# Binder substitutions at the helical face of ribosomal protein uL22

The target is uL22, a protein of the large subunit of the bacterial ribosome. The site is a mostly helical surface that combines methionines and other hydrophobic residues with charged side chains. The binder is an 85-residue minibinder that meets this surface with its first two helices.

Target sequence: MNIKSTQKFVLTSPRKLREVVFMMGKMSPSEAFEMLGYADKRAAEPLRKVIGSAIGNAINLKLDPENLIFKEIQINEGPRLKRWRAGARGRAKPFKRRMSHIRVVLMTKPEAQSTKPEINSKVQNIKYKTSKKKNG

Starting binder sequence: DDDDEDDKGLSLMIKVMRVIQKVKSKNGDYSPAQWFKMAMDAIEEFGDEFGIDPNDPDVSEKKLKKAFKKWLKKKGIDFEFEDDQ

The two are predicted to dock like this:
Amino acid sequence: MNIKSTQKFVLTSPRKLREVVFMMGKMSPSEAFEMLGYADKRAAEPLRKVIGSAIGNAINLKLDPENLIFKEIQINEGPRLKRWRAGARGRAKPFKRRMSHIRVVLMTKPEAQSTKPEINSKVQNIKYKTSKKKNG
Amino acid sequence: DDDDEDDKGLSLMIKVMRVIQKVKSKNGDYSPAQWFKMAMDAIEEFGDEFGIDPNDPDVSEKKLKKAFKKWLKKKGIDFEFEDDQ
């Protein structure tokens, strides 16, 4: 089951957000949420909110946040917002701010923890995932 | 023109994340979020000493690493950076 959360119209460059997302690659959603809480609030807040909302959605579905992994974090380019700064000639100087849409998709771990053996007798069910690789 | 204008805080976050990816602890198993917090605390405590400006998009990873090492040593945390050792 996929748990989704989206925030649109973020006033941040898609390029920088994608780089942050790339660096988060191995973090759990809960861990990423915590880390973003330690980052600069303005920069991290949009991504943190989307992740937090996705975790909250999972909790509402009775899922354990610690069993969640990121399936996808999608950063799409949003509309460009025409902005103005003070400029010469009594006319504001136009510039464009890029906006982003952030979509987070979580899923539950498909995981090895589903079989918790006391010995290694239960691990045999996991060894045959792809079979494109033989035992040497 | 303005489409590449980024929040300076994202630049700092990315650099800190790069630094913490290189660190290991021998006596503990710290999560990436814990490493990140420790690195941010190091910047807060020792950033001025190492000339780290958190608003500078070109923050030096070398300076971040130095401040982080100093903070870790002060706290008695046993660490190893994979590119130093």
């Amino acid at each position: 089951m996929n748990i989704k959360s989206t925030q649109k119209f973020v006033l941040t460059s898609p390029r920088k957000l994608r780089e942050v997302v790339f660096m988060m690659g191995k973090m759990s959603p809960s861990e990423a949420f915590e880390m973003l809480g330690y980052a600069d609030k303005r920069a991290a807040e949009p991504l943190r909110k989307v992740i937090g909302s996705a975790i909250g959605n999972a909790i509402n579905l009775k899922l354990d946040p610690e069993n969640l992994i990121f399936k996808e974090i999608q950063i799409n380019e949003g509309p460009r917002l025409k902005r103005w700064r003070a400029g010469a000639r009594g006319r504001a100087k136009p510039f464009k701010r890029r906006m982003s849409h952030i979509r987070v998709v979580l899923m539950t771990k498909p995981e090895a923890q589903s079989t918790k053996p006391e010995i290694n007798s239960k691990v045999q069910n996991i060894k045959y995932k792809t079979s494109k690789k033989k035992n040497g | 023109d303005d489409d590449d204008e980024d929040d300076k805080g994202l630049s700092l976050m990315i650099k800190v994340m790069r630094v913490i990816q290189k660190v290991k602890s021998k006596n503990g198993d710290y999560s990436p979020a814990q490493w990140f917090k420790m690195a941010m605390d190091a910047i807060e405590e020792f950033g001025d000493e190492f000339g780290i400006d958190p608003n500078d998009p070109d923050v030096s990873e070398k300076k971040l690493k130095k401040a982080f090492k100093k903070w870790l040593k002060k706290k008695g945390i046993d660490f190893e950076f994979e590119d130093d050792q």

All structures and effects on binding described here are computed, not measured. Every substitution is in the binder, and each step is made on the running best and compared with it.

## Helices 1 and 2

Step 1 is p.Asp2Phe + p.Leu10Ile + p.Ala33Phe. Binder Asp2 has no stable contact, while Leu10 lies against target Thr12, Lys16, Leu17 and Ala43. Binder Ala33 touches target Glu31, Glu34 and Met35 and makes a backbone hydrogen bond to Glu31. The combination is a predicted loss for binding. The new Phe2 reaches target Phe95 and Phe33 adds target Met27, but the hydrogen bond disappears and Ile10 trades target Thr12 and Leu17 for Val20. The pose shifts, perhaps to accommodate the added bulk, though no single substitution can be blamed.

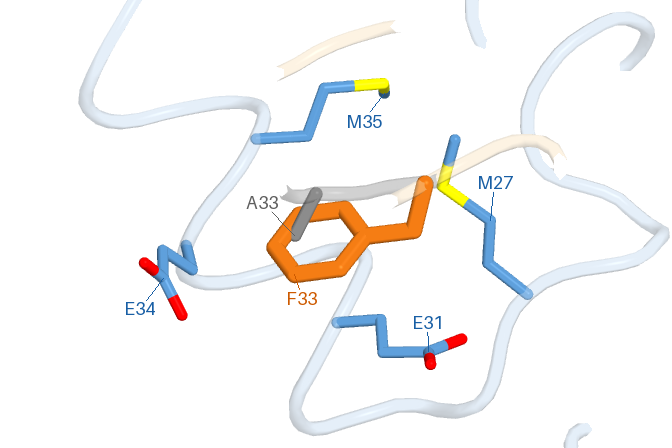
Close-up of p.Ala33Phe with target Met27, Glu31, Glu34 and Met35, with the old side chain gray, the new one orange and target residues blue. Throughout, dashed lines are the polar contacts of just the one model drawn; the text counts only contacts that most of the models share.

Step 2 is p.Asp6Ile, at a helix 1 residue that only grazes target Lys16. Adding it should make predicted binding tighter, and the variant becomes the running best. Ile6 rests against target Arg42, and binder Asp7 gains a salt bridge to target Lys16. Isoleucine probably suits the aliphatic stem of the arginine, and removing one charge from a very acidic stretch may help Asp7 settle.

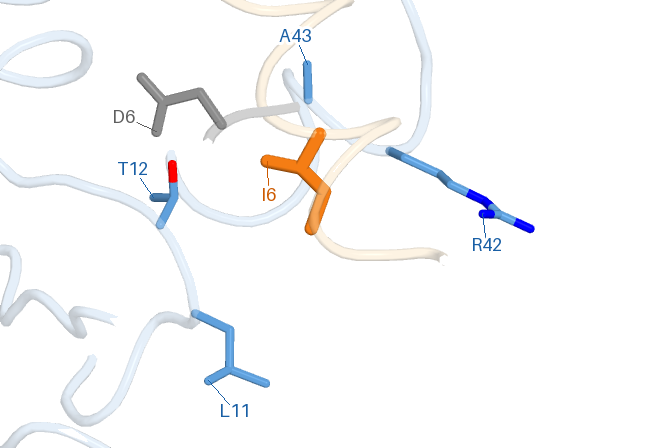
Close-up of p.Asp6Ile with target Leu11, Thr12, Arg42 and Ala43, the old binder laid onto the new pose.

Step 3 is p.Ile6Asp + p.Ile14Leu + p.Asn27Ser. Binder Ile6 touches target Arg42, Ile14 covers target Glu19, Val20 and Met23, and Asn27 sits in a loop without a lasting contact. Under this variant, interaction is predicted to be strongly disfavoured. Asp6 touches target Thr12 and pairs with Arg97, but the bridge from binder Asp7 to target Lys16 is lost. Leu14 no longer reaches target Met23, and Ser27 makes no contact. Poorer packing along helix 1 is a plausible cause.

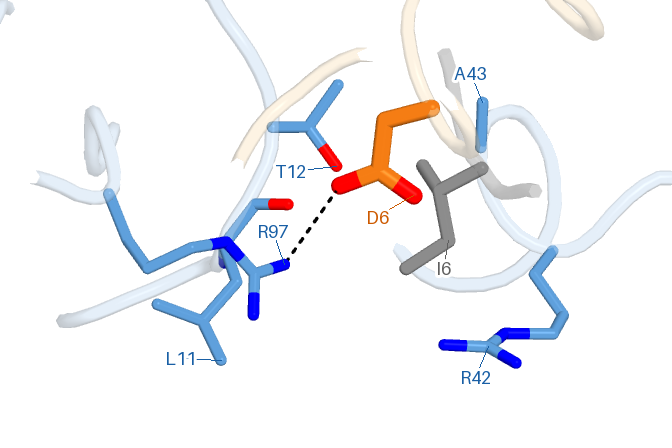
Close-up of p.Ile6Asp with target Thr12, Arg42, Ala43 and Arg97.

Step 4 is p.Phe36Val, in helix 2, where the ring lies against target Met35, Tyr38 and Ala39. The substitution is a large predicted loss for binding. Val36 retains only target Met35, and the links from binder Asp7 to target Lys16 and from binder Ser31 to target Glu31 also go. Valine is hydrophobic but seems too short to span this patch.

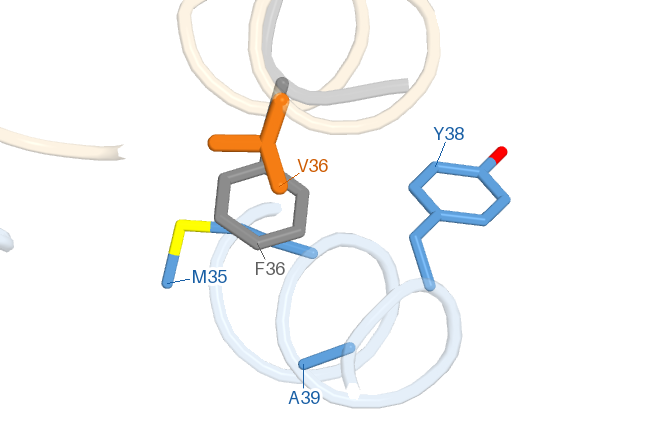
Close-up of p.Phe36Val with target Met35, Tyr38 and Ala39.

## The N-terminal end of helix 1 and other positions

Step 5 is p.Asp3Glu + p.Val59Pro + p.Glu80Ile. Binder Asp3 forms a salt bridge with target Arg97, while loop residue Val59 and strand residue Glu80 have no stable target contact. Adding the three is expected to tighten binding, and all are carried into the running best. Glu3 only brushes target Lys96, Arg97 and Arg98, and Pro59 and Ile80 remain off the interface. The contacts do not explain the gain, which might arise within the binder's own fold.

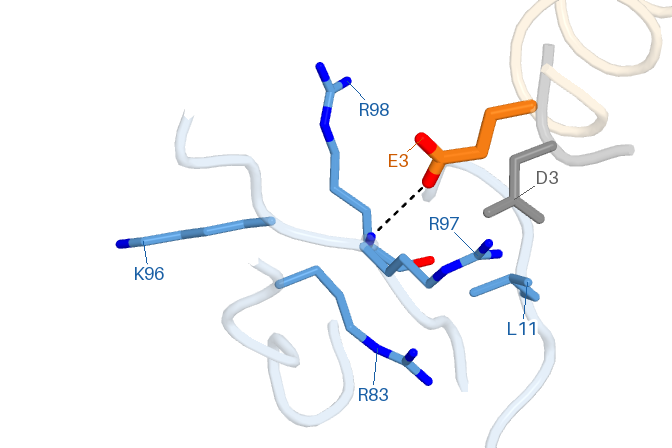
Close-up of p.Asp3Glu with target Arg83, Lys96, Arg97 and Arg98.

Step 6 is p.Met38Phe, at a helix 2 position with no steady hold on the target. Predicted interaction is essentially unaffected, and the running best keeps methionine. Phe38 makes no contact either, so one large hydrophobic residue apparently stands in for another.

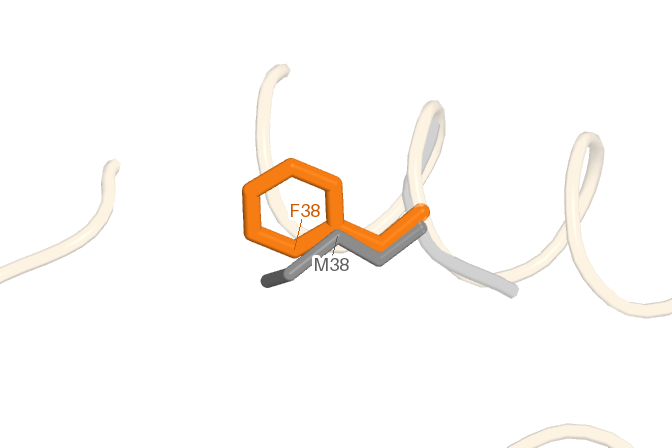
Close-up of p.Met38Phe, with no target residue near enough to be drawn.

Step 7 is p.Ile6Asp alone, replacing the side chain that leans on target Arg42. This is a predicted loss for binding. Asp6 forms a salt bridge with that arginine, but binder Asp7 loses its bridge to target Lys16 and binder Met13 loses target Ala43. Together with step 2, this suggests that nonpolar packing here is worth more than an ion pair, which must compete with water.

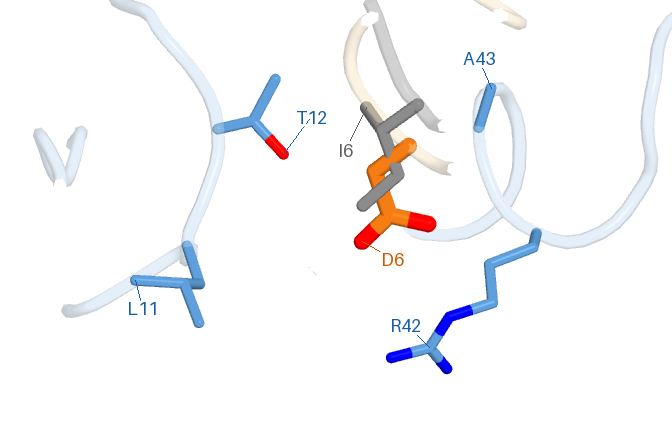
Close-up of p.Ile6Asp with target Leu11, Thr12, Arg42 and Ala43.

Step 8 is p.Ile14Val + p.Ser31Pro + p.Met40Phe. Binder Ile14 touches target Lys16, Glu19 and Val20, while Ser31 and Met40 skim target Glu31 and Tyr38, respectively. Adding these should make predicted binding much weaker. Val14 loses target Lys16, and binder Asp7 switches its salt bridge from target Lys16 to Arg97. Pro31 stays marginal, and Phe40 meets target Ala39. The shorter residue at 14 or the proline just before helix 2 could be responsible, but neither is isolated.

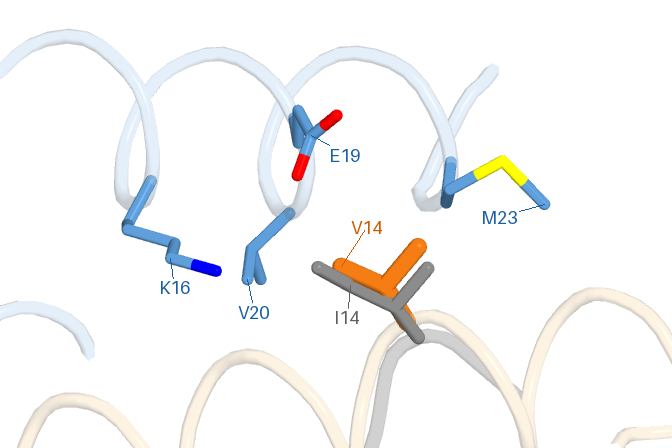
Close-up of p.Ile14Val with target Lys16, Glu19, Val20 and Met23.

Step 9 is p.Ile6Asp + p.Ile14Leu + p.Gln21Tyr. Binder Ile6 touches target Arg42, Ile14 touches target Lys16, Glu19 and Val20, and Gln21 just reaches target Met23. Interaction is predicted to be disfavoured under this variant. Asp6 bridges to target Arg42 and Arg97, and Tyr21 lies along target Met23, Lys26 and Met27, hydrogen-bonding to the Met23 backbone. However, binder Leu14 and Asp7 lose their contact and salt bridge, respectively, with target Lys16. Since p.Ile6Asp is unfavourable alone, the value of the tyrosine remains open.

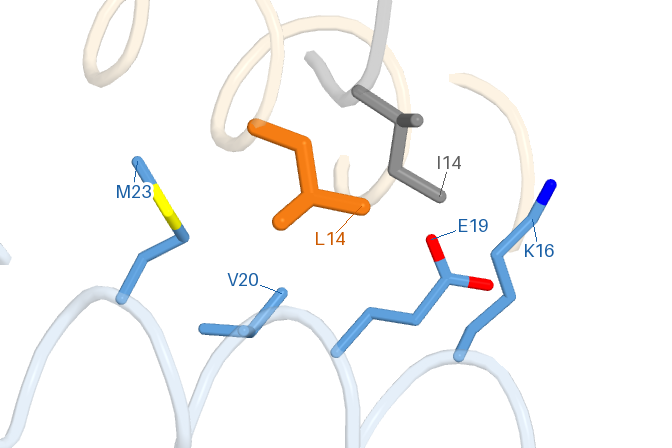
Close-up of p.Ile14Leu with target Lys16, Glu19, Val20 and Met23.

Step 10 is p.Glu3Asp + p.Pro32Leu + p.Ala39Phe. Binder Glu3 grazes target Lys96, Arg97 and Arg98, Pro32 sits against target Met27 and Glu31, and Ala39 has no stable contact. The set is a predicted loss for binding. Asp3 recovers the bridge to target Arg97, Leu32 keeps target Met27 and makes a backbone hydrogen bond to Glu31, and Phe39 stays off the target. These contacts do not account for the result. Losing proline at the start of helix 2, or crowding the fold at 39, may matter.

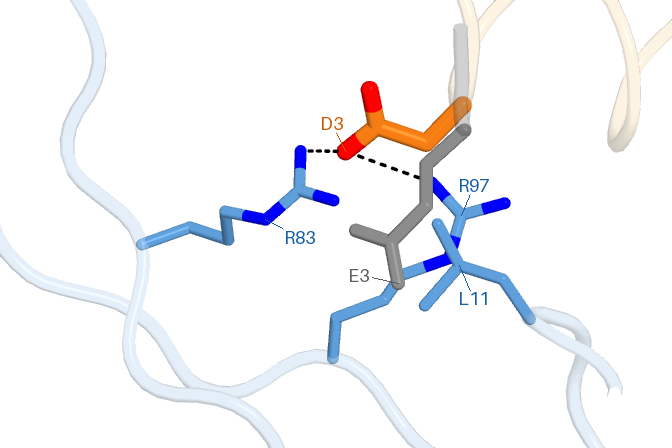
Close-up of p.Glu3Asp with target Leu11, Arg83 and Arg97, the old binder laid onto the new pose.

## Helix 2 and the surrounding scaffold

Step 11 is p.Asp1Ser + p.Phe36Tyr. Binder Asp1 has no lasting contact, and Phe36 lies against target Met35, Tyr38 and Ala39. Adding the pair should make predicted binding tighter, and both enter the running best. Tyr36 keeps the same three partners, and Ser1 makes no contact. The aromatic fit is preserved, but no new contact explains the gain or assigns it to either substitution.

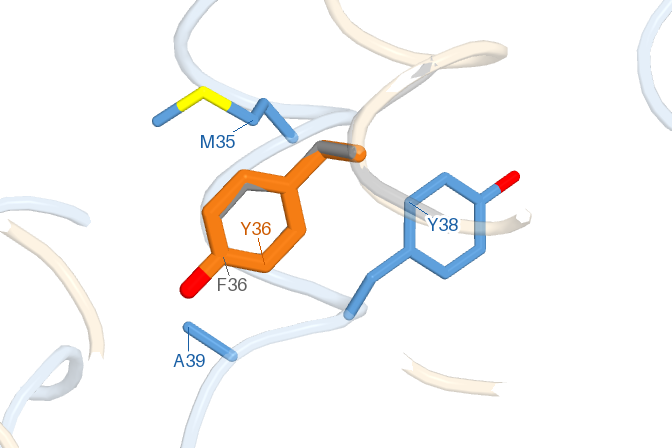
Close-up of p.Phe36Tyr with target Met35, Tyr38 and Ala39, the old binder laid onto the new pose.

Step 12 is p.Leu10Lys + p.Ala33Val. Binder Leu10 nestles among target Thr12, Lys16 and Ala43, and Ala33 sits against target Glu34 and Met35. Under this variant, predicted interaction is strongly disfavoured. No reliable pose emerges, so new contacts cannot be read. Lysine would put a positive charge beside target Lys16, and the branched valine may crowd a close approach, so either could contribute.

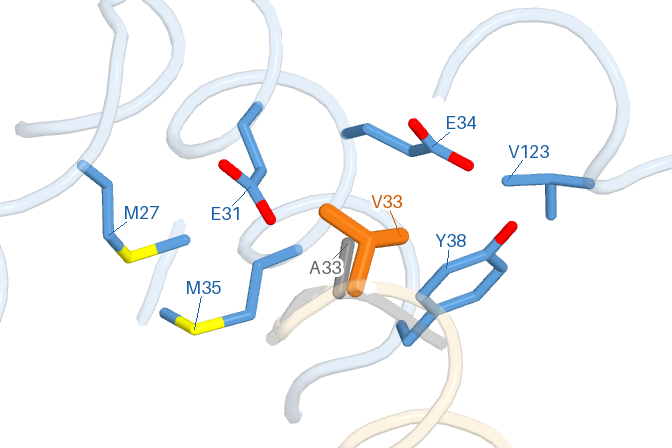
Close-up of p.Ala33Val with target Met27, Glu31, Glu34 and Met35, the variant laid onto the earlier design's pose.

Step 13 is p.Tyr36Ser, replacing the ring that covers target Met35, Tyr38 and Ala39. It is a large predicted loss for binding. Ser36 scarcely reaches target Met35, and binder Pro32 loses target Glu31. Serine keeps a hydroxyl yet fails as valine does, which suggests that the size of the ring is what counts.

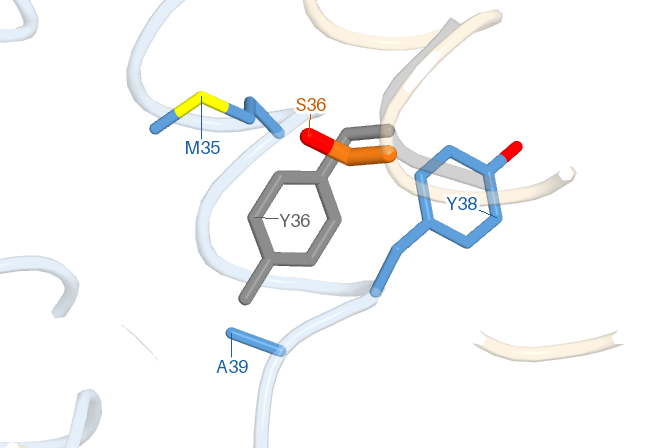
Close-up of p.Tyr36Ser with target Met35, Tyr38 and Ala39.

Step 14 is p.Ser1Pro + p.Ala33Gln + p.Lys37Arg. Binder Ser1 is free of the target, Ala33 touches target Glu34 and Met35, and Lys37 lies along target Tyr38. Adding these is expected to weaken binding greatly. Pro1 makes no contact and Arg37 keeps target Tyr38. Gln33 adds target Glu31 and a hydrogen bond to Glu34, while binder Pro32 loses target Glu31. All three larger residues tried at 33 occur in unfavourable variants, hinting at limited room, although none is tested alone.

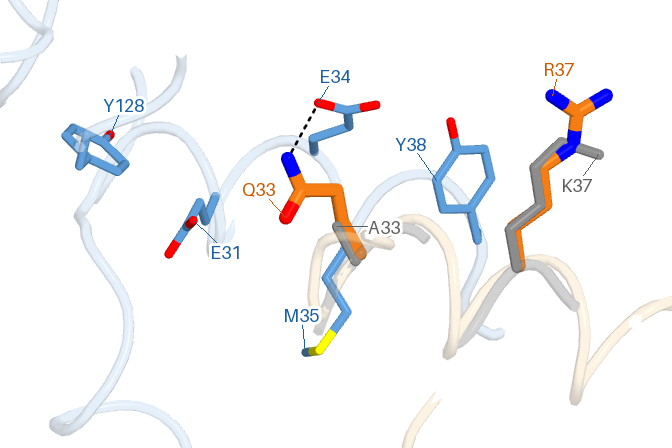
Close-up of p.Ala33Gln and p.Lys37Arg with target Glu31, Glu34, Met35 and Tyr38.

Step 15 is p.Met38Asp, at the helix 2 methionine that has no stable target contact. Interaction is predicted to be strongly disfavoured, and the complex cannot be placed with confidence. Because phenylalanine is tolerated here, the position probably supports the binder's hydrophobic core, where a charge would be costly.

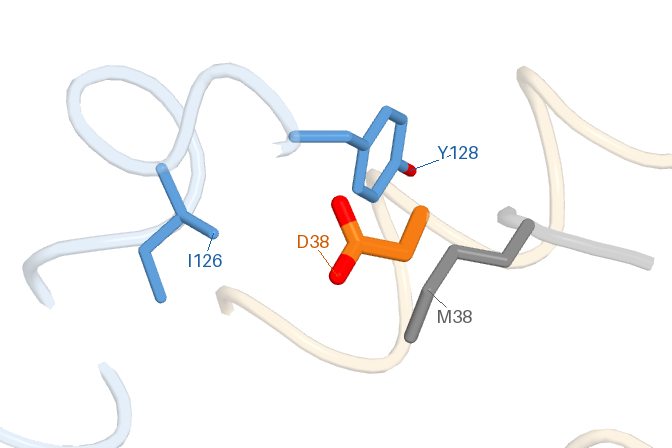
Close-up of p.Met38Asp with target Ile126 and Tyr128, the variant laid onto the earlier design's pose.

Step 16 is p.Lys75Pro, at a helix 3 residue without a lasting target contact. The substitution is a large predicted loss for binding, again with no dependable pose. Proline lacks the amide hydrogen needed for helical hydrogen bonding, so it may disturb the scaffold behind the binding helices.

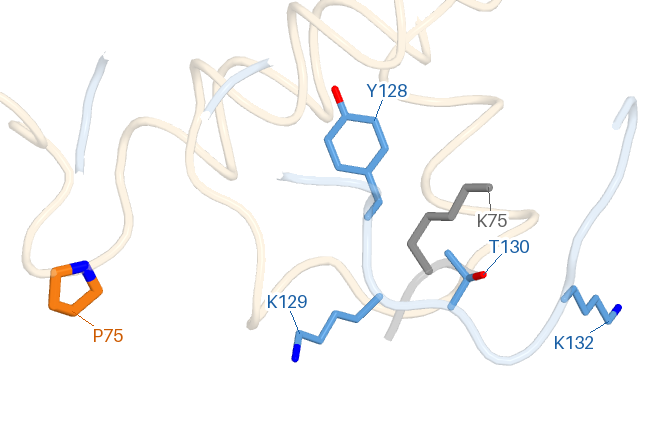
Close-up of p.Lys75Pro with target Tyr128, Lys129, Thr130 and Lys132, the variant laid onto the earlier design's pose.

Step 17 is p.Lys37Ile + p.Met38Val. Binder Lys37 touches target Tyr38, and binder Met38 has no steady partner on the target. Adding the pair should make predicted binding much weaker. Ile37 keeps target Tyr38 and Val38 makes no contact, but binder Pro32 and Ala33 lose target Glu31 and Glu34, respectively. Two adjacent β-branched residues may strain helix 2, or valine may underfill the core.

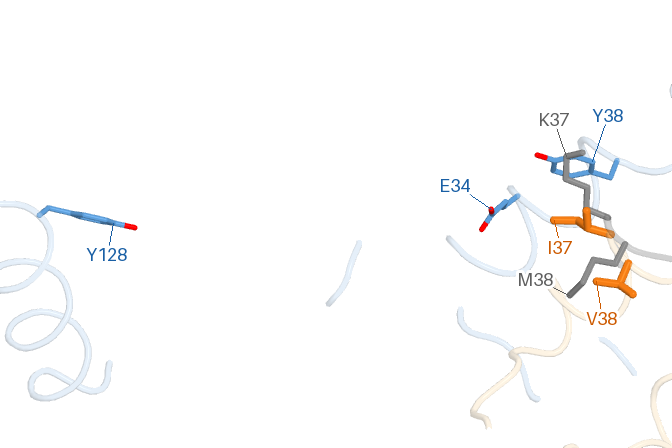
Close-up of p.Lys37Ile and p.Met38Val with target Glu34, Tyr38 and Tyr128.

## The complete interface

The best design overall is that of step 11, carrying p.Asp1Ser + p.Asp3Glu + p.Asp6Ile + p.Phe36Tyr + p.Val59Pro + p.Glu80Ile. Its predicted binding is far better than that of the starting design, and its interface is modelled with confidence.

Final binder sequence: SDEDEIDKGLSLMIKVMRVIQKVKSKNGDYSPAQWYKMAMDAIEEFGDEFGIDPNDPDPSEKKLKKAFKKWLKKKGIDFIFEDDQ

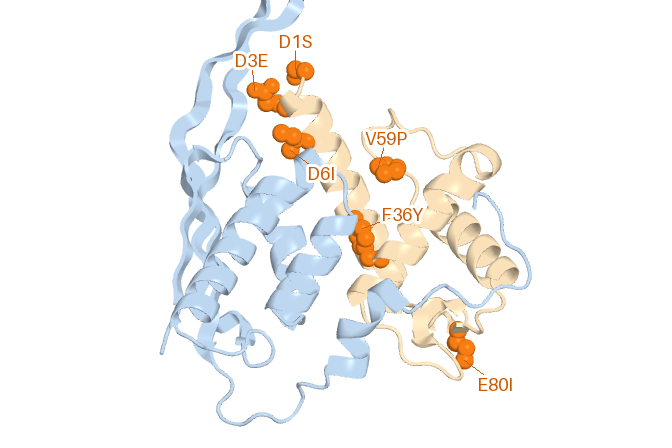
The whole final complex, with the target pale blue, the binder pale orange and the side chains that differ from the start as orange spheres.

## What the target wants from a binder

The predictions favor a hydrophobic stripe along binder helix 1. Ile6 meets target Arg42, and Leu10 meets target Thr12, Lys16 and Ala43. Binder Met13, Ile14 and Met17 cover the surface around target Val20, Met23, Met24, Met35 and Leu36, although positions 13 and 17 are never varied. Polar contacts flank the stripe in the final model: binder Asp7 and Ser11 engage target Lys16, binder Arg18 pairs with target Glu19, and binder Glu3 pairs with target Arg83.

On helix 2, the predictions favor an aromatic ring at binder position 36, against target Met35, Tyr38 and Ala39. Binder Pro32, a small Ala33 and Lys37 complete this face, though the evidence for them comes only from combined substitutions. Binder position 38 appears to need a large hydrophobic residue despite making no steady contact.

The predictions argue against a small side chain at binder position 36, aspartate at 6 or 38, and proline at 75, and less directly against replacing Leu10 or Ile14. Extra salt bridges and hydrogen bonds do not by themselves improve predicted binding, which seems to depend more on close packing and an intact scaffold.